# Substitutions in a minibinder against 3340_t:CDS:1

The target was 3340_t:CDS:1 from *Acaulospora morrowiae*.

Target sequence: MAQFHSIAKIFKDHIDTMPNIPFLDVESIIEQMPNTRRTLGSLGAFYYIIRFIINQSGLNIYSPTIFDEAISYTTEIIWATLNENERKRYRSLSKQVNNANGNGQQLSNSDQAQFAQDLFNGIQW

Starting binder: SSSLSLSPEQIERILERIAARFPSAEDVLLFLLDSDAFRGPRGRRLYLFIYRAFVRYEERRRAAA

Folding the sequences together gives this model.
């Protein structure tokens, strides 16, 4: 049973009432991030935009884990509706965030991707 | 509903590997969300399962400190 799906529908319905997904700058993303040197991807950058919108709307009324799960799911649902130009803008934003947070001491994208692939492959289905 | 059949030992090994690389549950969530390896129907179910398991793992570590 995925309780967060119902909550994610509430979040998506709220976002659907908005004329546009608001512009967020690099600083707004960084303010939400933990003090970490991890490389952020485009979906990760979009996640922080969605979380910011929902927090500003007063809808952060759930337990932290359920909230984060619902934000993650909402992020994926909306991402699936974006065209390539829109997705490219979030890719660019994630690069700007990574540049502002770090400069060469972050784990590389290829190292993180290889770890994720090894982890997924090691899980028996 | 989905059913993932992972033994406690398998889960613990996964969490230990993740903890060696990432300091917080939020870092784990974003790492998983950003990973192409966890795309698709099985992948999506699995990454949230891993995230929840890591949240509990982090709480255990914090309580032991």
């Amino acid at each position: 049973m995925a309780q967060f799906h119902s909550i994610a529908k509430i979040f998506k319905d709220h976002i659907d009432t908005m004329p546009n997904i608001p512009f967020l700058d690099v600083e707004s993303i960084i303010e939400q991030m933990p003090n970490t040197r991890r490389t952020l991807g485009s979906l990760g950058a979009f996640y922080y935009i969605i979380r910011f919108i929902i927090n500003q709307s007063g809808l952060n009324i759930y337990s932290p884990t359920i909230f984060d799960e619902a934000i993650s799911y909402t992020t994926e649902i909306i991402w699936a509706t974006l065209n390539e130009n829109e997705r490219k803008r979030y890719r660019s934003l994630s690069k700007q965030v990574n540049n502002a947070n770090g400069n060469g001491q972050q784990l590389s994208n290829s190292d993180q991707a290889q770890f994720a692939q090894d982890l997924f492959n090691g899980i028996q289905w | 509903s989905s059913s993932l059949s992972l033994s406690p030992e398998q889960i613990e090994r996964i969490l230990e590997r993740i903890a060696a690389r990432f300091p917080s549950a939020e870092d784990v969530l974003l790492f998983l969300l950003d990973s192409d390896a966890f795309r698709g129907p099985r992948g999506r179910r699995l990454y949230l399962f891993i995230y929840r398991a890591f949240v509990r793992y982090e709480e255990r570590r914090r309580a032991a400190a």

Every structure and outcome below reflects a computational prediction of the interface, not a laboratory measurement.

## L to H at positions 29 and 33

The binder bearing both histidines was predicted to stick far worse than the starting design. Both leucines, on helix 2, had rested against the target's Y47, with L29 also reaching D68 and L33 reaching L43 and E76. The variant could not be placed reliably, perhaps because polar rings suited this partly hydrophobic surface poorly.

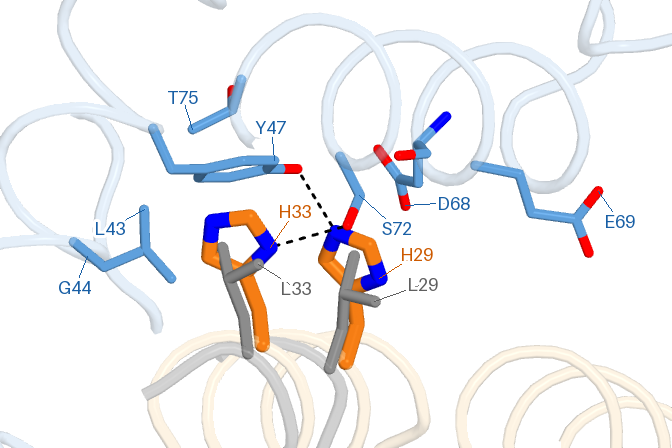
L to H at positions 29 and 33 near target L43, Y47 and D68, with old side chains gray, new ones orange and target residues blue. Throughout, dashed lines are the polar contacts of just the one model drawn; only those that persist from model to model count as bonds in the text.

## E to D at position 26, A to E at position 37

For this pair, the predicted verdict was strongly unfavorable. Binder E26 had formed a hydrogen bond to target Y48 and a salt bridge with R51. The shorter aspartate lost both and sat near the like-charged target D68, a plausible cause. In the loop, E37 kept alanine's contacts with target A116 and Q117 and added F120.

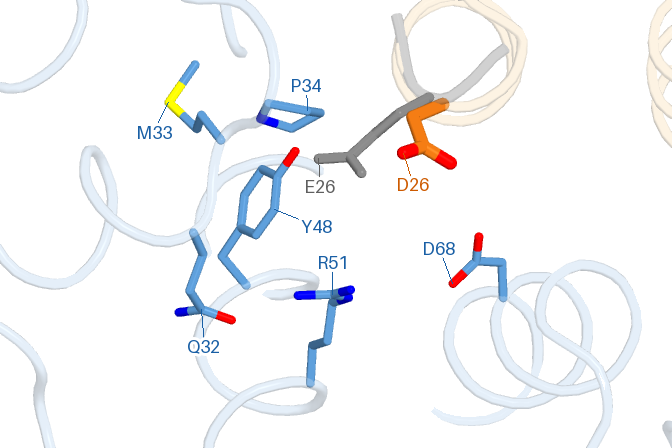
E to D at position 26, near target Y48, R51 and D68.

## L to Q at position 29

Compared with the running best, this substitution produced looser predicted binding. Glutamine still touched target D68 but replaced leucine's packing against Y47 with a hydrogen bond. That bond apparently did not repay the loss of nonpolar contact.

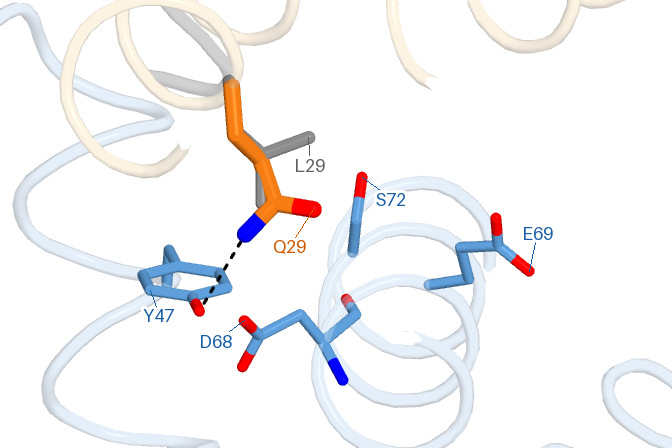
L to Q at position 29, near target Y47 and D68.

## R to Y at position 17, R to I at position 39

Following these substitutions, the complex showed greatly impaired predicted binding. On helix 1, tyrosine met target F115 as arginine had, while loop position 39 lost its faint contact with target L43. Both changes removed positive charge, but the contacts offered no clear explanation.

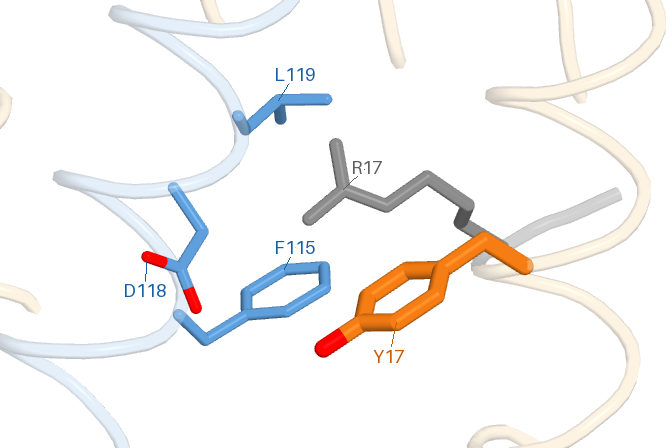
R to Y at position 17, near target F115, D118 and L119.

## L to F at position 30, A to M at position 37

With these substitutions made, the binder was expected to bind far worse. Binder L30 had nestled against target G44, Y47 and Y48, and A37 against A116 and Q117. No dependable binding arrangement emerged. Both replacements were larger, so either might have crowded the interface.

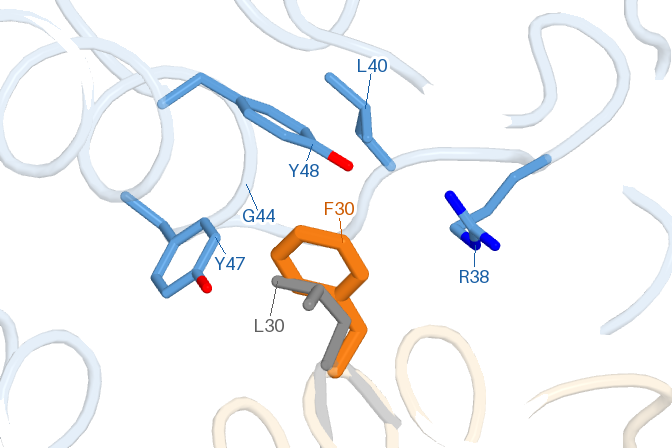
L to F at position 30, near target G44, Y47 and Y48.

## L to Y at position 30

Against the target, the tyrosine form was predicted to perform far worse than the running best. This substitution alone left the binder's placement uncertain, suggesting that leucine's space beside target G44, Y47 and Y48 could not take an aromatic ring.

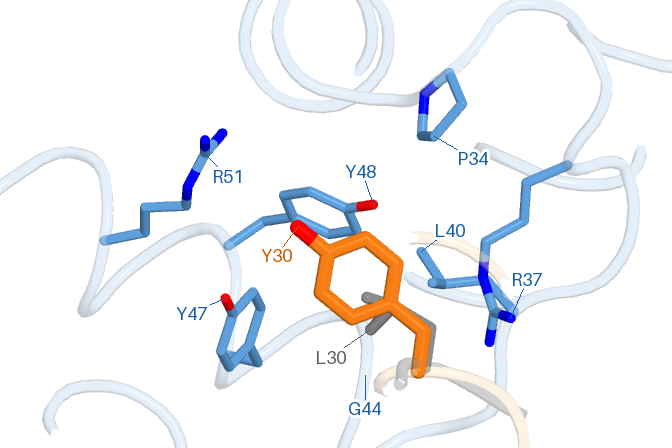
L to Y at position 30, near target G44, Y47 and Y48.

## L to F at position 48

The binder bearing this phenylalanine was predicted to stick better and became the running best. On helix 3, the ring kept leucine's contacts with target F4 and E69 and also reached Y73. Its broader face probably filled available room beside the target's aromatic residues.

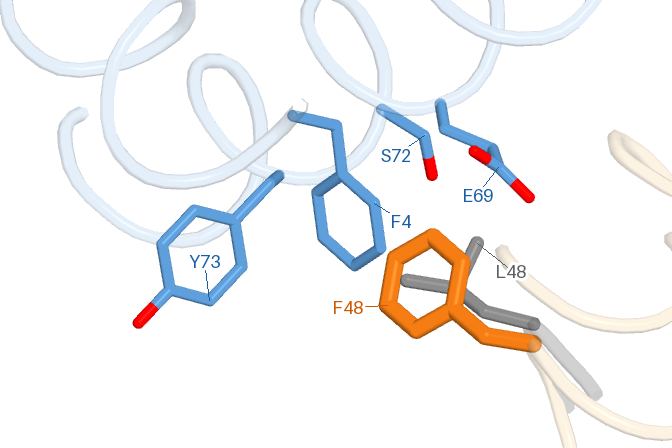
L to F at position 48, near target F4, E69 and Y73.

## D to W at position 34, F to W at position 38

The computed verdict on the two tryptophans was strongly unfavorable. Binder D34 had hydrogen-bonded to the backbone of target G41, L43 and G44, while F38 lay against target A116 and F120. The variant had no trustworthy placement. Tryptophan cannot reproduce a carboxylate's cluster of hydrogen bonds, although bulk at either position could also have contributed.

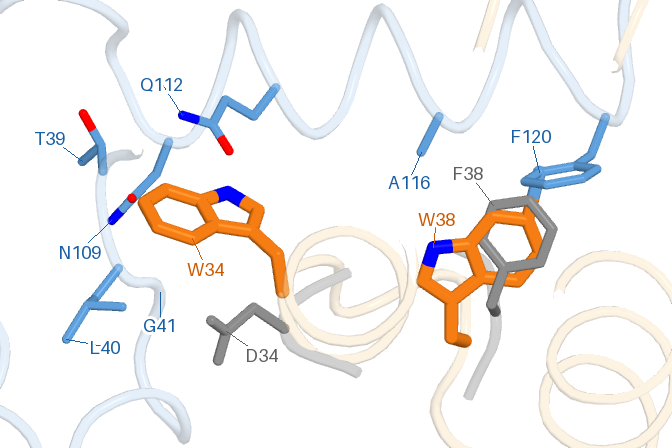
D to W at position 34 and F to W at position 38, near target G41, A116 and F120.

## F to Y at position 31, V to H at position 55

This pair produced much looser predicted binding than the running best. Binder F31 had lain among target Q112, F115, A116 and L119. Tyrosine gained a hydrogen bond to the Q112 backbone but lost A116 and L119, so its hydroxyl may have drawn the ring out of a hydrophobic seat. H55 leaned on target T65, which valine had only grazed.

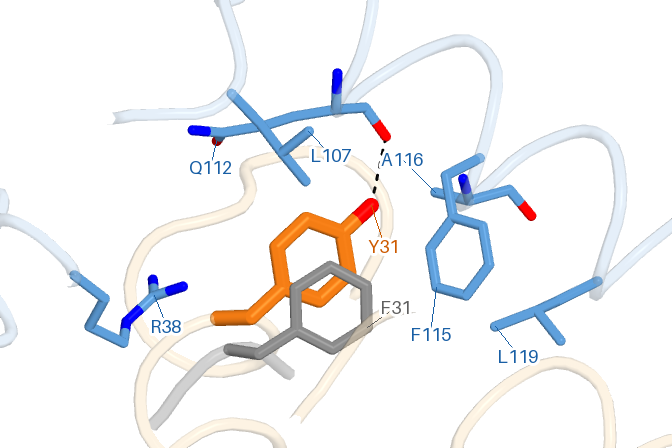
F to Y at position 31, near target Q112, F115, A116 and L119.

## P to D at position 23, Y to R at position 47

Following these substitutions, the complex showed improved predicted binding, and both joined F48 in the running best. On helix 3, binder Y47 had hydrogen-bonded to target S72, whereas arginine formed a salt bridge with target E76. Loop position 23 stayed peripheral, brushing target R37 instead of N35. Charge pairing was a likely reason, though neither substitution was tried alone.

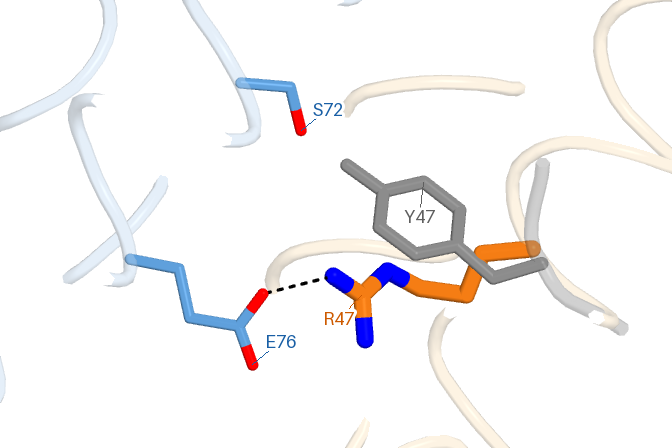
Y to R at position 47, near target S72 and E76.

## S to V at position 35, Y to R at position 51

With this pair in place, the binder was expected to bind far worse. Binder Y51 had covered target T65 and E69 and hydrogen-bonded to D68. Arginine formed salt bridges with both acids, and V35 made firmer contact with target A116. These apparent gains did not explain the result, although losing the ring may have mattered.

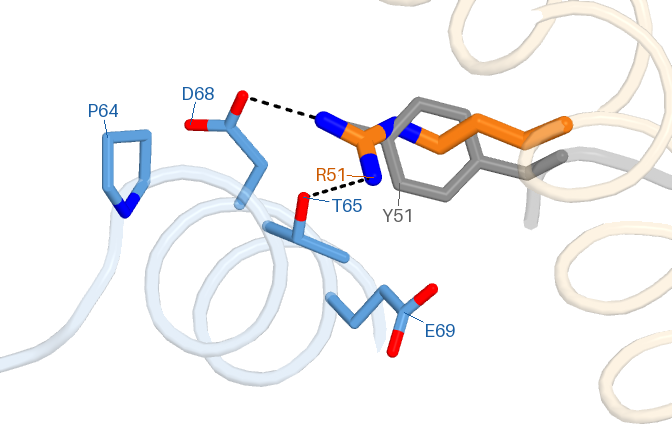
Y to R at position 51, near target T65, D68 and E69.

## L to G at position 4, A to G at position 37

The double glycine form was predicted to perform about on a par with the running best, which was retained. Position 4 hardly met the target before or after. Binder A37 had touched target A116, Q117 and F120, while glycine only skimmed F120, suggesting that those contacts were dispensable.

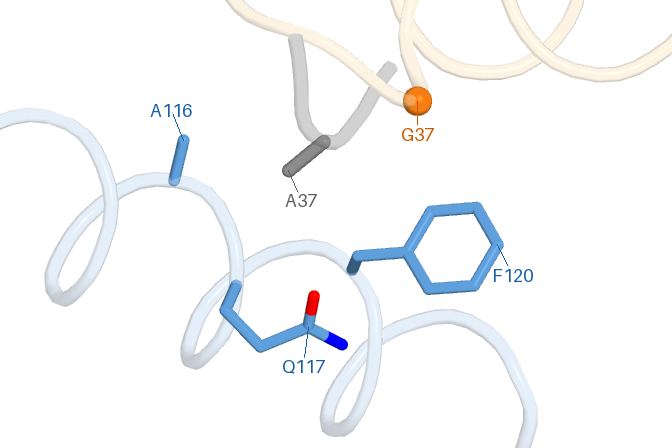
A to G at position 37, near target A116, Q117 and F120.

## L to M at position 30, F to L at position 48

The binder bearing these substitutions was predicted to stick worse than the running best. Methionine kept target R38, Y47 and Y48 but lost G44. Returning to leucine at binder position 48 gave up target S72 and Y73. That reversal of an earlier gain might account for the decline without any penalty from methionine.

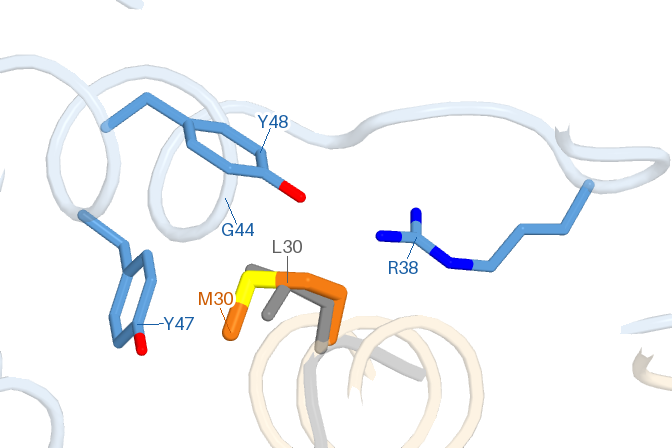
L to M at position 30, near target R38, G44, Y47 and Y48.

## R to K at position 21, F to L at position 22

Here the predicted verdict was roughly neutral, and neither substitution was kept. Lysine preserved arginine's contact with target F115 and the backbone hydrogen bond to target R37. Leucine still met target R38 but lost L107 and F115, so the ring at binder position 22 seemed nonessential.

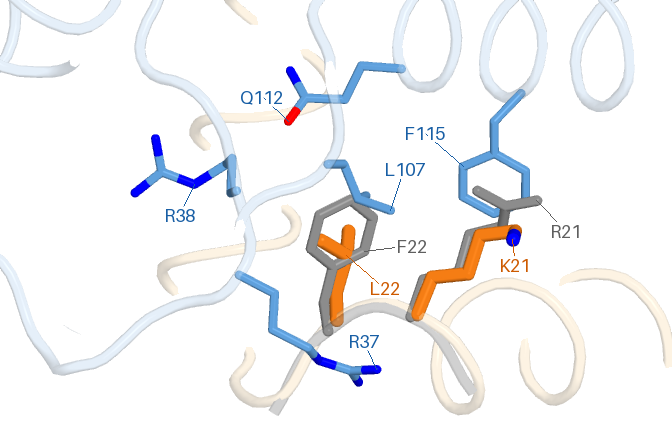
R to K at position 21 and F to L at position 22, near target R37, R38 and F115.

## F to Y at position 38, R to Q at position 52

This pair produced roughly equivalent predicted binding and was not carried forward. Tyrosine lost target L119 but stayed against A116 and F120, adding hydrogen bonds to their backbones. Glutamine replaced arginine's salt bridge to target E69 with a hydrogen bond. Either both were tolerated or their effects cancelled.

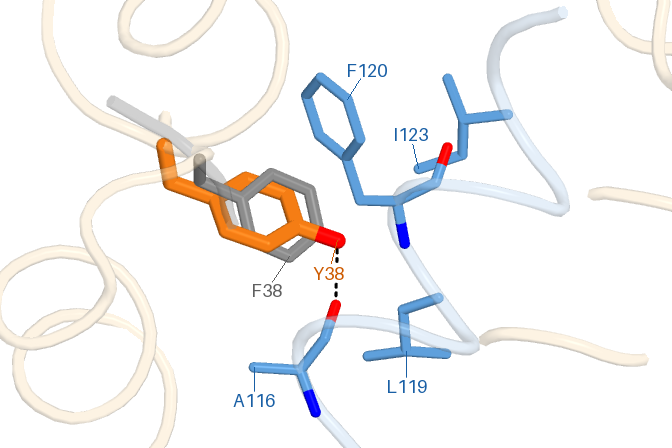
F to Y at position 38, near target A116, L119 and F120.

## L to V at position 30, S to L at position 35

Following these substitutions, the complex showed improved predicted binding and became the running best. Valine let go of target R38 but kept G44, Y47 and Y48. Binder S35 had scarcely reached target A116, whereas leucine settled against Q112. A more compact fit at position 30, added contact at 35, or both could explain the gain.

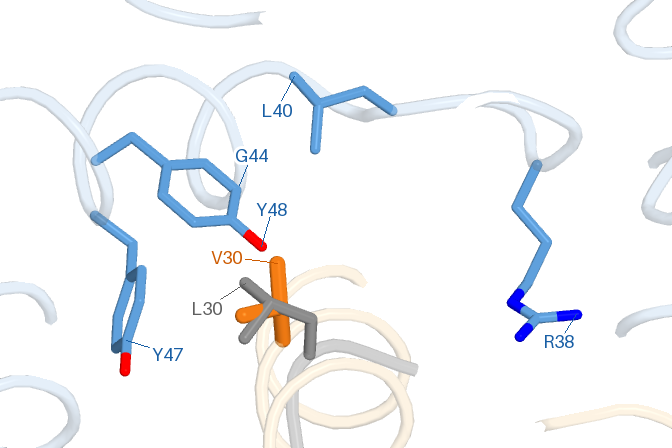
L to V at position 30, near target R38, G44, Y47 and Y48.

## The final design and the target's preferences

The best design overall carried P to D at position 23, L to V at 30, S to L at 35, Y to R at 47 and L to F at 48. It was predicted to bind far better than the start, with a confidently modelled interface.

Final binder: SSSLSLSPEQIERILERIAARFDSAEDVLVFLLDLDAFRGPRGRRLRFFIYRAFVRYEERRRAAA

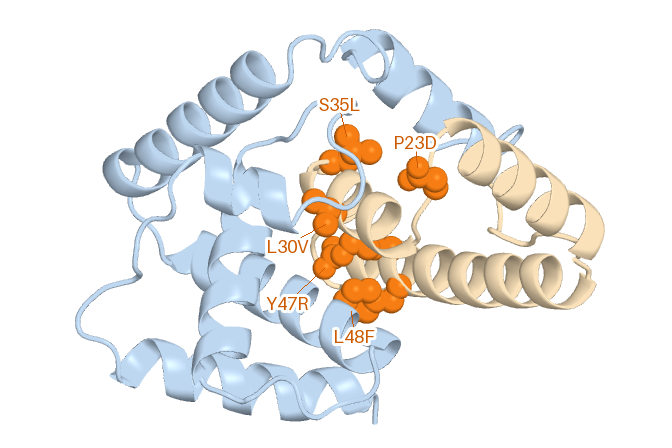
The final complex, with the target pale blue, the binder pale orange and side chains differing from the start shown as orange spheres.

The predictions favored an interface carried by binder helices 2 and 3. Around target G44, Y47 and Y48, they favored leucine at binder positions 29 and 33 and a modest aliphatic residue at 30. Phenylalanine suited position 48, beside target F4. The clearest things to avoid, each tried alone, were glutamine at 29 and tyrosine at 30.

Paired substitutions gave less certain guidance. They favored binder F31 against target F115, L35 against Q112 and Y51 over T65 and E69. For polar contacts, they favored binder E26 reaching target R51, D34 holding the backbone at G41, L43 and G44, and R47 pairing with E76. Binder positions 4, 21, 22 and 52 appeared more forgiving, as did 37 toward glycine and 38 toward tyrosine. Extra hydrogen bonds or salt bridges were not enough for a better prediction when they came at the expense of a well-seated leucine or aromatic ring.